# Reviewing a helical minibinder against Gp104

The binder covered a surface of Gp104 where a strand runs beside helices, with aromatic and aliphatic side chains bordered by polar and charged ones. Nothing here was measured: all structures and outcomes were computed predictions.

Target sequence: MRQWEVYVDGSYNVKTEVYGGAYLASCAELSEGAFQNSFSANKPDWVGSRNVSGELGAVILFLKTNMELSLLESGDEVIFYYDYTGIQKWADDEWKANKVPSKVYKQYIEMVRSKGISIRFEKVKAHTGVELNETVDNLAKKAVGIE

Starting binder, 65 residues: VPSEAQLKEYLRIFRRALQRGEDELAALKEESDPPYFERAASEIKMASIRGKIAGLERELAAVQQ

Computed backbone of the complex, before any changes:
């Protein structure tokens, strides 16, 4: 049973109206180093939530990608390190999910948990993971065309 | 630094992954995906793959001048 540590961040380019996100993941039980990925998009029902849609999408991107590769499996635990409070609040059913991005996100988390994958959330702290948080922030900005 | 041949190989791999995503999405019936989250997750994954393809296309064009 593996434990994953995943930093996520979102970004938004006001000039192009593109949102996006990135993740940086590690798993000590795997021989590889950190795993990373990013995305950008402009779906109408998501674009209004700007960088929040990016951060939510980054969580979904990590889970979808690694489940499909059979790297993330039933019995594993994922710890997401996040910045936006809604990442945890919607996933743990503490906030009502009223918009498409939060509704989709909440439902996706519920589906993943139903497969036997444990998901926890930790708010990014200044003394913990500062370099990793800066790295994922830069990946998210690059994904939407911001340097 | 990838060679032209490596860039073409990466492009083949990601284009095939994109096609699999399109096939998955086409197989989802709206009546059997009421939560919409499977469709949305597939779309986010494909957006990531499209970004990789676009980046590789820019690199290949630069090498080919």
């Amino acid at each position: 049973m593996r434990q994953w540590e995943v930093y996520v961040d979102g970004s938004y380019n006001v000039k192009t109206e593109v949102y996006g996100g990135a993740y940086l993941a590690s798993c000590a039980e795997l021989s590889e180093g950190a795993f990373q990925n990013s995305f950008s998009a402009n779906k109408p029902d998501w674009v209004g939530s700007r960088n929040v849609s990016g951060e939510l999408g980054a969580v979904i991107l990590f889970l979808k990608t690694n489940m499909e590769l059979s790297l993330l499996e039933s019995g594993d635990e994922v710890i997401f390190y996040y910045d936006y409070t809604g990442i945890q609040k919607w996933a743990d059913d503490e906030w009502k999910a009223n918009k498409v991005p939060s509704k989709v996100y909440k439902q996706y988390i519920e589906m993943v948990r139903s497969k036997g994958i444990s998901i926890r959330f930790e708010k990014v702290k200044a003394h913990t993971g500062v370099e990793l948080n800066e790295t994922v922030d830069n990946l998210a900005k690059k994904a939407v065309g911001i340097e | 630094v990838p060679s032209e041949a490596q860039l073409k190989e990466y492009l083949r791999i990601f284009r095939r992954a994109l096609q699999r995503g399109e096939d998955e999405l086409a197989a989802l019936k709206e009546e059997s995906d009421p939560p919409y989250f499977e469709r949305a997750a597939s779309e986010i994954k494909m957006a990531s793959i499209r970004g990789k393809i676009a980046g590789l296309e820019r690199e290949l064009a630069a090498v080919q001048q």

At the start, the binder's second helix made most of the contacts. Its Phe37 lay against target Val104, Gln107, Tyr108 and Met111, and its Ile44 among target Phe39, Trp46, Gly57, Ile60 and Leu61. Each mutant was made from the best binder so far, the working design.

## 1. Glu43 to Lys, Ala47 to Ser

With Glu43 to Lys and Ala47 to Ser, the mutant was predicted to bind far worse. Glu43 had grazed target Lys43, and Ala47 had rested on target Phe39. The mutant could not be placed reliably, so charge repulsion and a lost nonpolar contact were only possible causes.

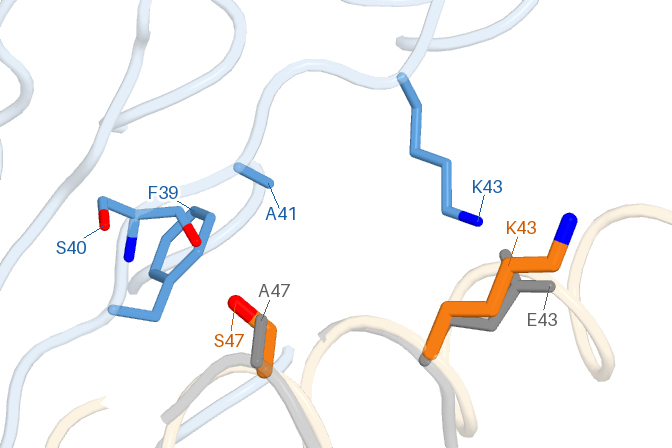
Glu43 to Lys and Ala47 to Ser, overlaid on the earlier pose, with old side chains gray, new ones orange, and target residues, including Phe39 and Lys43, blue. Dashes in these pictures mark polar contacts in a single prediction; some don't hold up in repeat predictions, and the text doesn't count them.

## 2. Lys8 to Glu, Ile44 to Leu

Lys8 to Glu with Ile44 to Leu was expected to weaken the complex greatly. No dependable pose emerged. Lys8 had made no steady contact, which suggested that leucine's different branching fitted Ile44's hydrophobic site poorly, though neither change was tested alone.

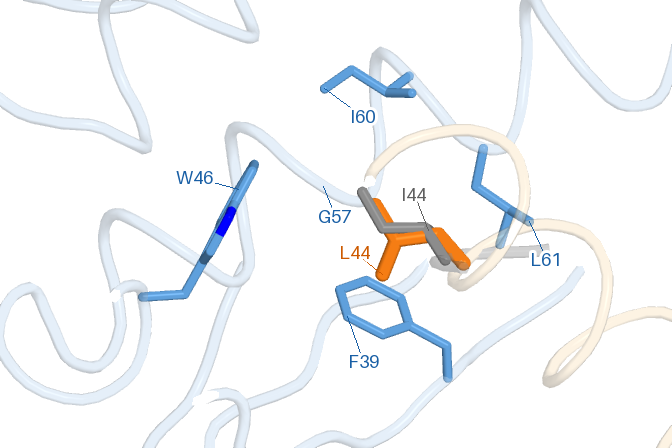
Ile44 to Leu among target Phe39, Trp46, Ile60 and Leu61.

## 3. Ala40 to Glu, Lys45 to Tyr

The binder bearing Ala40 to Glu and Lys45 to Tyr was modelled as engaging the target more tightly than the working design. Glu40 kept alanine's contact with target Val104, adding a salt bridge to target Lys43 and a hydrogen bond to target Trp46. Tyr45 lay along target Lys64, Thr65 and Glu68, giving up lysine's salt bridge to Glu68 but removing a like charge beside Lys64.

Better charge matching may have outweighed the loss of binder Ser48's hydrogen bonds to the target strand. Both changes were carried forward.

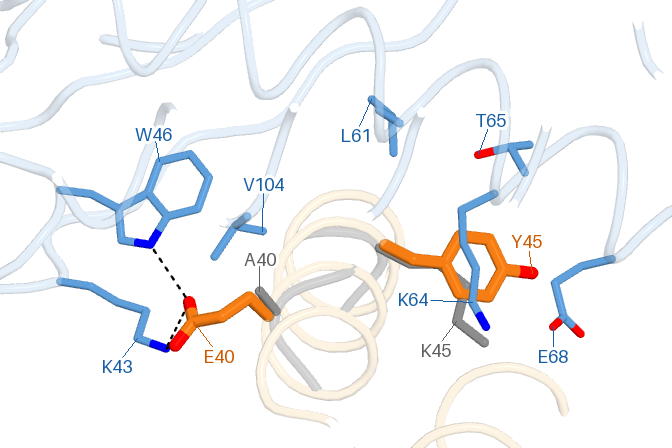
Ala40 to Glu and Lys45 to Tyr with target Lys43, Trp46, Lys64 and Glu68.

## 4. Ala41 to Ile, Glu43 to Ile

For Ala41 to Ile with Glu43 to Ile, predicted binding was sharply down. Ile41 reached beyond target Tyr108 to Ile60, Lys64 and Val104, while Ile43 lost glutamate's salt bridge to target Lys43. The binder's first helix gained contacts, but its Ile44, Ser48 and Lys52 lost some, perhaps because added bulk unsettled the second helix.

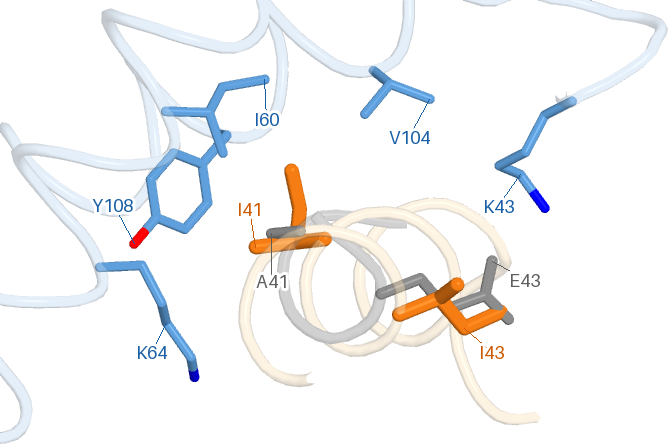
Ala41 to Ile and Glu43 to Ile with target Lys43, Ile60 and Tyr108.

## 5. Ala47 to Phe, Ser48 to Val

The computed effect of Ala47 to Phe with Ser48 to Val was strongly unfavorable. Ala47 had skimmed target Phe39 and Ser40, and Ser48 had sat against target Phe39 and Leu61. Larger residues may have crowded the strand, but the mutant's placement was too uncertain to tell.

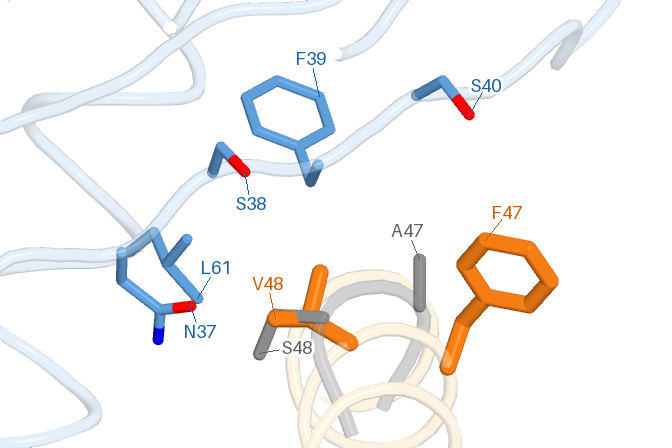
Ala47 to Phe and Ser48 to Val beside target Asn37, Phe39 and Leu61.

## 6. Ser42 to Thr, Ser48 to Gly

With Ser42 to Thr and Ser48 to Gly, the predicted grip tightened. Thr42 leaned on target Lys64, which serine had only brushed. Gly48 exchanged contacts with target Phe39 and Leu61 for a backbone hydrogen bond to Asn37, possibly because glycine allowed a closer approach.

Binder Lys52 moved its hydrogen bond from target Asn37 to the Gln36 backbone, binder Phe14 met target Leu69, and binder Arg20 bonded to the backbone of target Glu68. Both changes joined the working design.

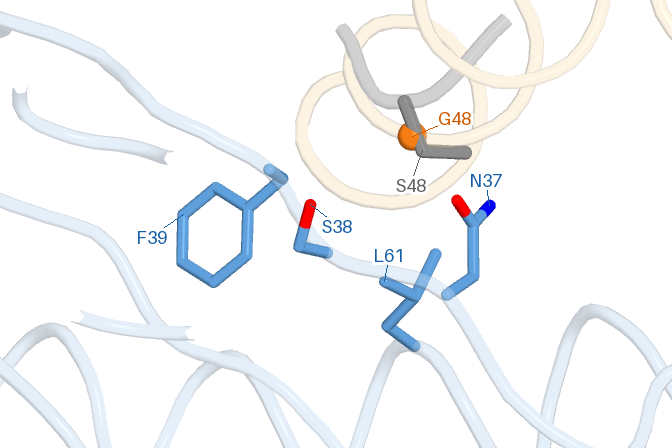
Ser48 to Gly beside target Asn37, Ser38, Phe39 and Leu61.

## 7. Phe14 to His, Ala41 to Gly

The mutant with Phe14 to His and Ala41 to Gly was predicted to bind worse. His14 let go of target Leu69, Gly41 scarcely reached target Tyr108, and binder Thr42 left target Lys64. Both changes reduced nonpolar surface, a plausible cause.

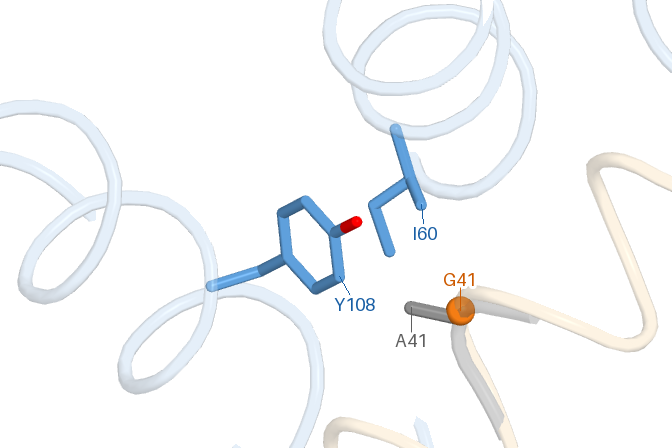
Ala41 to Gly near target Ile60 and Tyr108.

## 8. Glu43 to Ile, Ala47 to Leu

Glu43 to Ile with Ala47 to Leu was expected to leave the complex about as stable, and was not kept. The salt bridge to target Lys43 disappeared, but Leu47 settled against target Phe39 and binder Ile44 regained target Ile60, possibly compensating. This cast suspicion on Ile41 in mutant 4, although the parent designs differed.

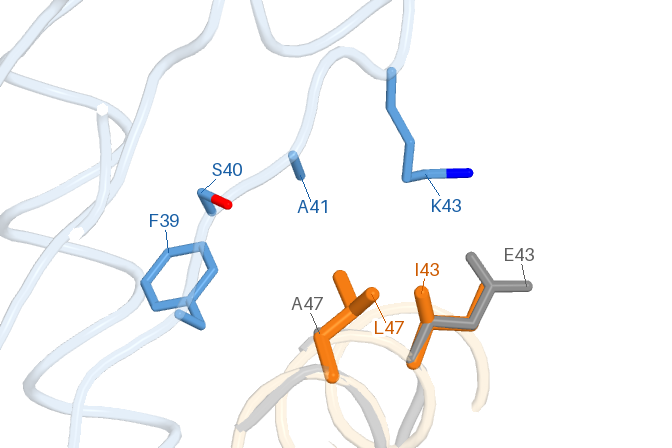
Glu43 to Ile and Ala47 to Leu beside target Phe39 and Lys43.

## 9. Tyr10 to Gln, Thr42 to Val

Bearing Tyr10 to Gln and Thr42 to Val, the binder was modelled as engaging about as tightly as the working design, which stayed. Position 10 lost only a glancing contact with target Glu32. Val42 met target Lys64 as threonine had, suggesting that the hydroxyl was dispensable.

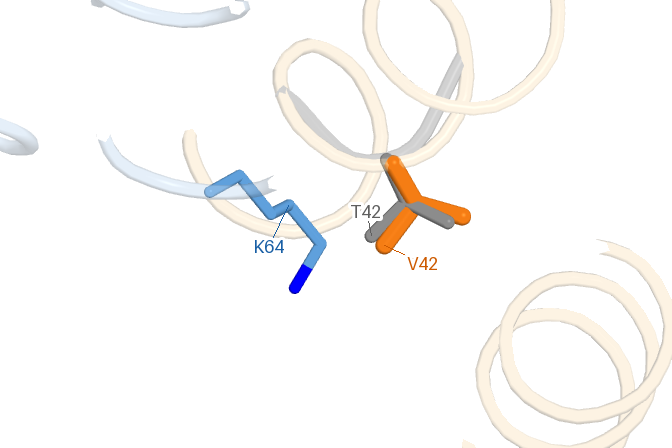
Thr42 to Val beside target Lys64.

## 10. Ile44 to Met, Tyr45 to Trp

For Ile44 to Met with Tyr45 to Trp, computed binding fell steeply. Met44 traded target Leu61 for Tyr19. Trp45 kept tyrosine's partners, reached target Leu61 and hydrogen-bonded to target Thr65. These contacts did not explain so large a drop.

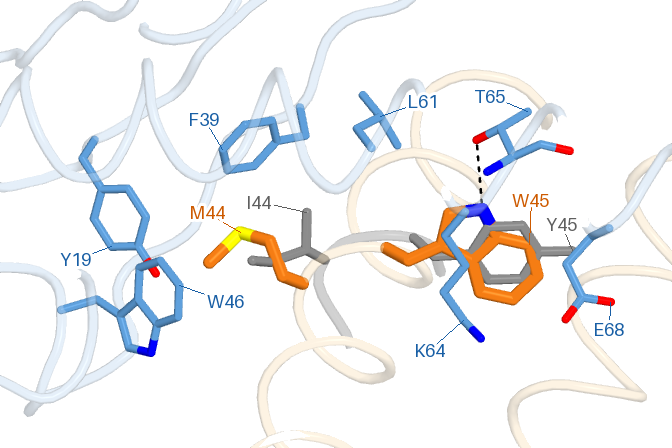
Ile44 to Met and Tyr45 to Trp with target Tyr19, Phe39, Leu61 and Thr65.

## 11. Arg20 to Tyr, Glu40 to Lys

Arg20 to Tyr with Glu40 to Lys had a highly unfavorable predicted effect. Tyr20 still touched target Glu68, without arginine's salt bridge or hydrogen bond. Lys40 lost the bonds to target Lys43 and Trp46, and binder Glu43 lost its salt bridge too. A new hydrogen bond from binder Tyr36 to target Asp45 apparently could not replace these pairings.

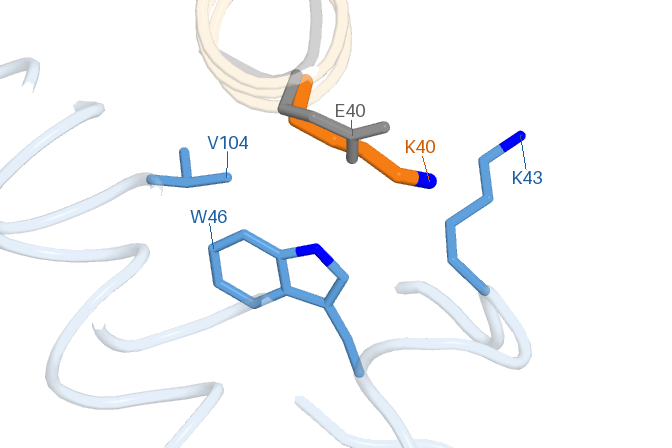
Glu40 to Lys near target Lys43, Trp46 and Val104.

## 12. Tyr45 to Phe, Gly48 to Ser

With Tyr45 to Phe and Gly48 to Ser, the modelled grip loosened greatly. Lacking the hydroxyl, Phe45 no longer reached target Glu68. Ser48 returned to target Phe39 and Leu61, and the contacts that binder Phe14, Arg20 and Thr42 had gained in mutant 6 vanished. That reversal fitted a role for glycine without isolating it.

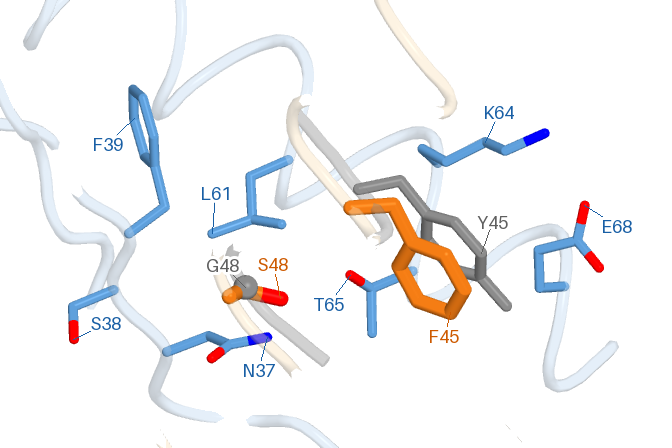
Tyr45 to Phe and Gly48 to Ser with target Asn37, Phe39, Leu61 and Glu68.

## 13. Asp33 to Lys, Phe37 to Tyr

The mutant with Asp33 to Lys and Phe37 to Tyr was predicted to bind about the same, and was not adopted. Binder loop position 33 made no lasting contact with either charge. Tyr37 preserved the ring's contacts with target Val104, Gln107, Tyr108 and Met111, so the hydroxyl seemed tolerated.

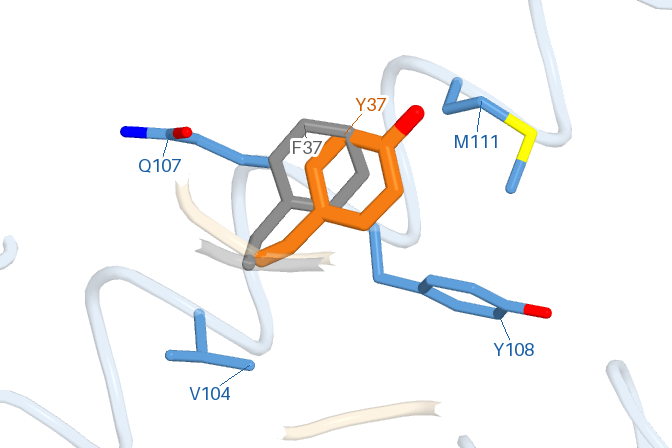
Phe37 to Tyr against target Val104, Gln107, Tyr108 and Met111.

## 14. Tyr10 to Asp, Phe37 to Met

Tyr10 to Asp with Phe37 to Met was expected to weaken the complex. The pose shifted: Asp10 met target Leu30 and hydrogen-bonded to Ser31, while binder Glu38 paired with target Lys64. Met37 left phenylalanine's patch and only grazed target Ser40 and Lys43, a loss that may have outweighed the new bonds.

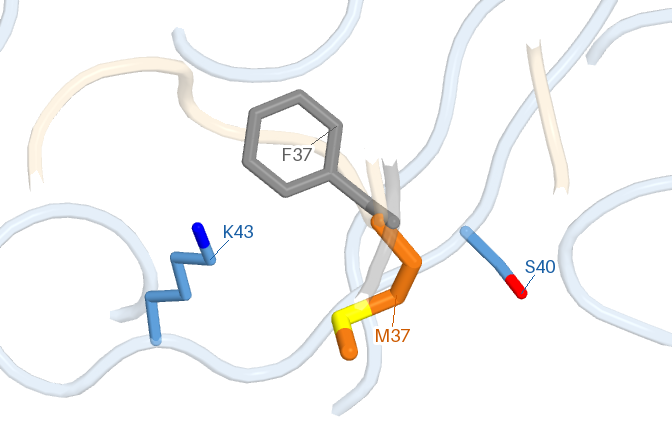
Phe37 to Met near target Ser40 and Lys43, with the old binder overlaid on the new pose.

## 15. Phe14 to Leu, Glu24 to Ile

The binder bearing Phe14 to Leu and Glu24 to Ile was predicted to engage less tightly than the working design. In a different pose, Leu14 touched target Phe35 instead of Leu69, and Ile24 lay against target Glu68. Losing Glu24's salt bridge to target Lys64 may have cost more than removing its like charge near Glu68 saved.

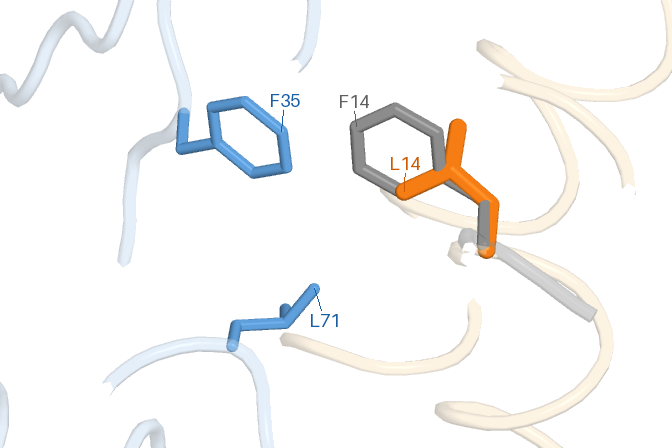
Phe14 to Leu near target Phe35 and Leu71, with the old binder overlaid on the new pose.

## 16. Tyr36 to Trp, Phe37 to Gln

For Tyr36 to Trp with Phe37 to Gln, computed binding was roughly flat, and neither was kept. Trp36 extended beyond target Val104 to Val100 and Lys103. Gln37 hydrogen-bonded to target Gln107 but lost Tyr108 and Met111, while binder Ile44 lost target Leu61. Gains and losses plausibly cancelled.

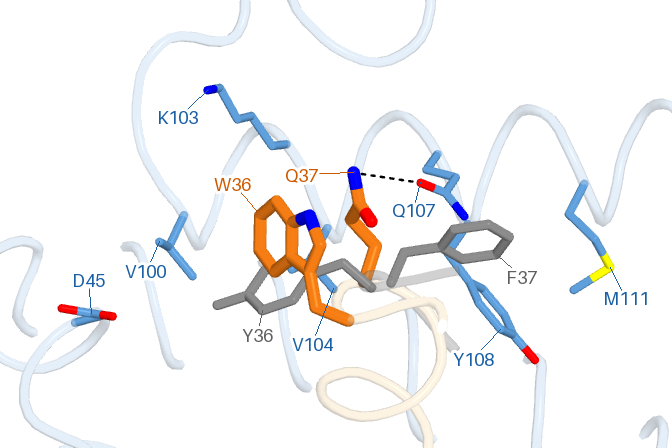
Tyr36 to Trp and Phe37 to Gln with target Val100, Val104, Gln107 and Tyr108.

## 17. Thr42 to Tyr, Gly48 to Tyr

The predicted effect of Thr42 to Tyr with Gly48 to Tyr was severely unfavorable. No trustworthy placement was found. Thr42 had rested on target Lys64 and Gly48 had bonded to target Asn37; a bulky ring may have been too much at either site.

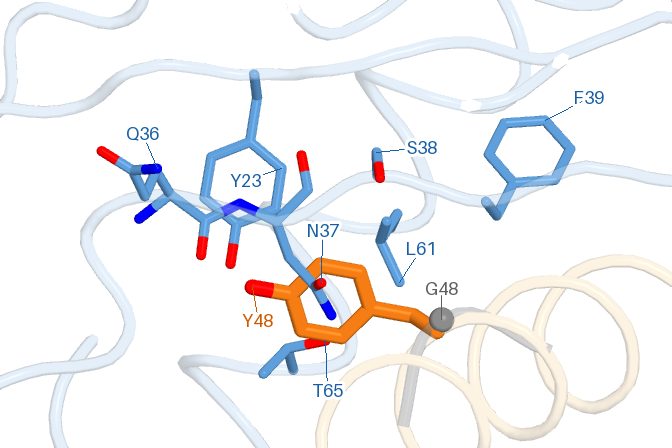
Gly48 to Tyr, overlaid on the earlier pose, near target Asn37, Phe39 and Leu61.

## What Gp104 wants from a binder

Mutant 6 was the best design, combining Ala40 to Glu, Ser42 to Thr, Lys45 to Tyr and Ser48 to Gly. It was predicted to bind far better than the start, with a confidently modelled interface.

Final sequence: VPSEAQLKEYLRIFRRALQRGEDELAALKEESDPPYFEREATEIYMAGIRGKIAGLERELAAVQQ

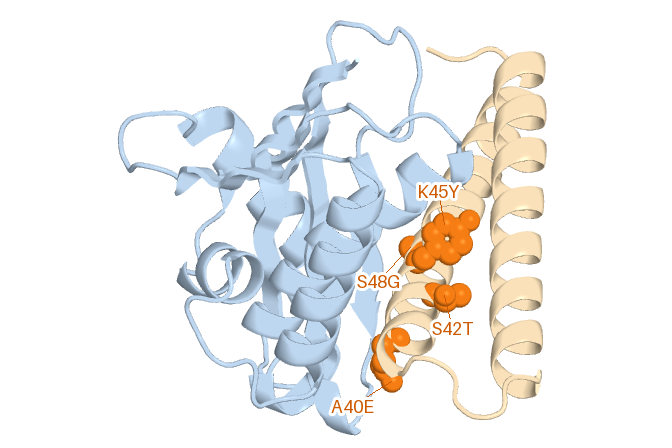
The final complex, with the target pale blue, the binder pale orange and the changed side chains as orange spheres.

The predictions favored a hydrophobic core on the binder's second helix: Ile44 against target Phe39 and Trp46, Phe or Tyr at 37 against target Tyr108, and Tyr45 along target Lys64 to Glu68. Gln37 was tolerated alongside Trp36. Close approaches favored Ala41 and Gly48, while Thr or Val served at 42.

Around that core, they favored binder Glu40 facing target Lys43, Glu24 facing target Lys64, Arg20 facing target Glu68, and Phe14 on target Leu69. Binder Glu43 was replaceable by isoleucine when Leu47 accompanied it.

They disfavored Leu or Met at binder position 44, lysine at 40 or 43, and added bulk at 41 or 48, and extra contacts alone did not ensure improvement. Because every mutant carried paired changes, these single-position preferences remained inferences.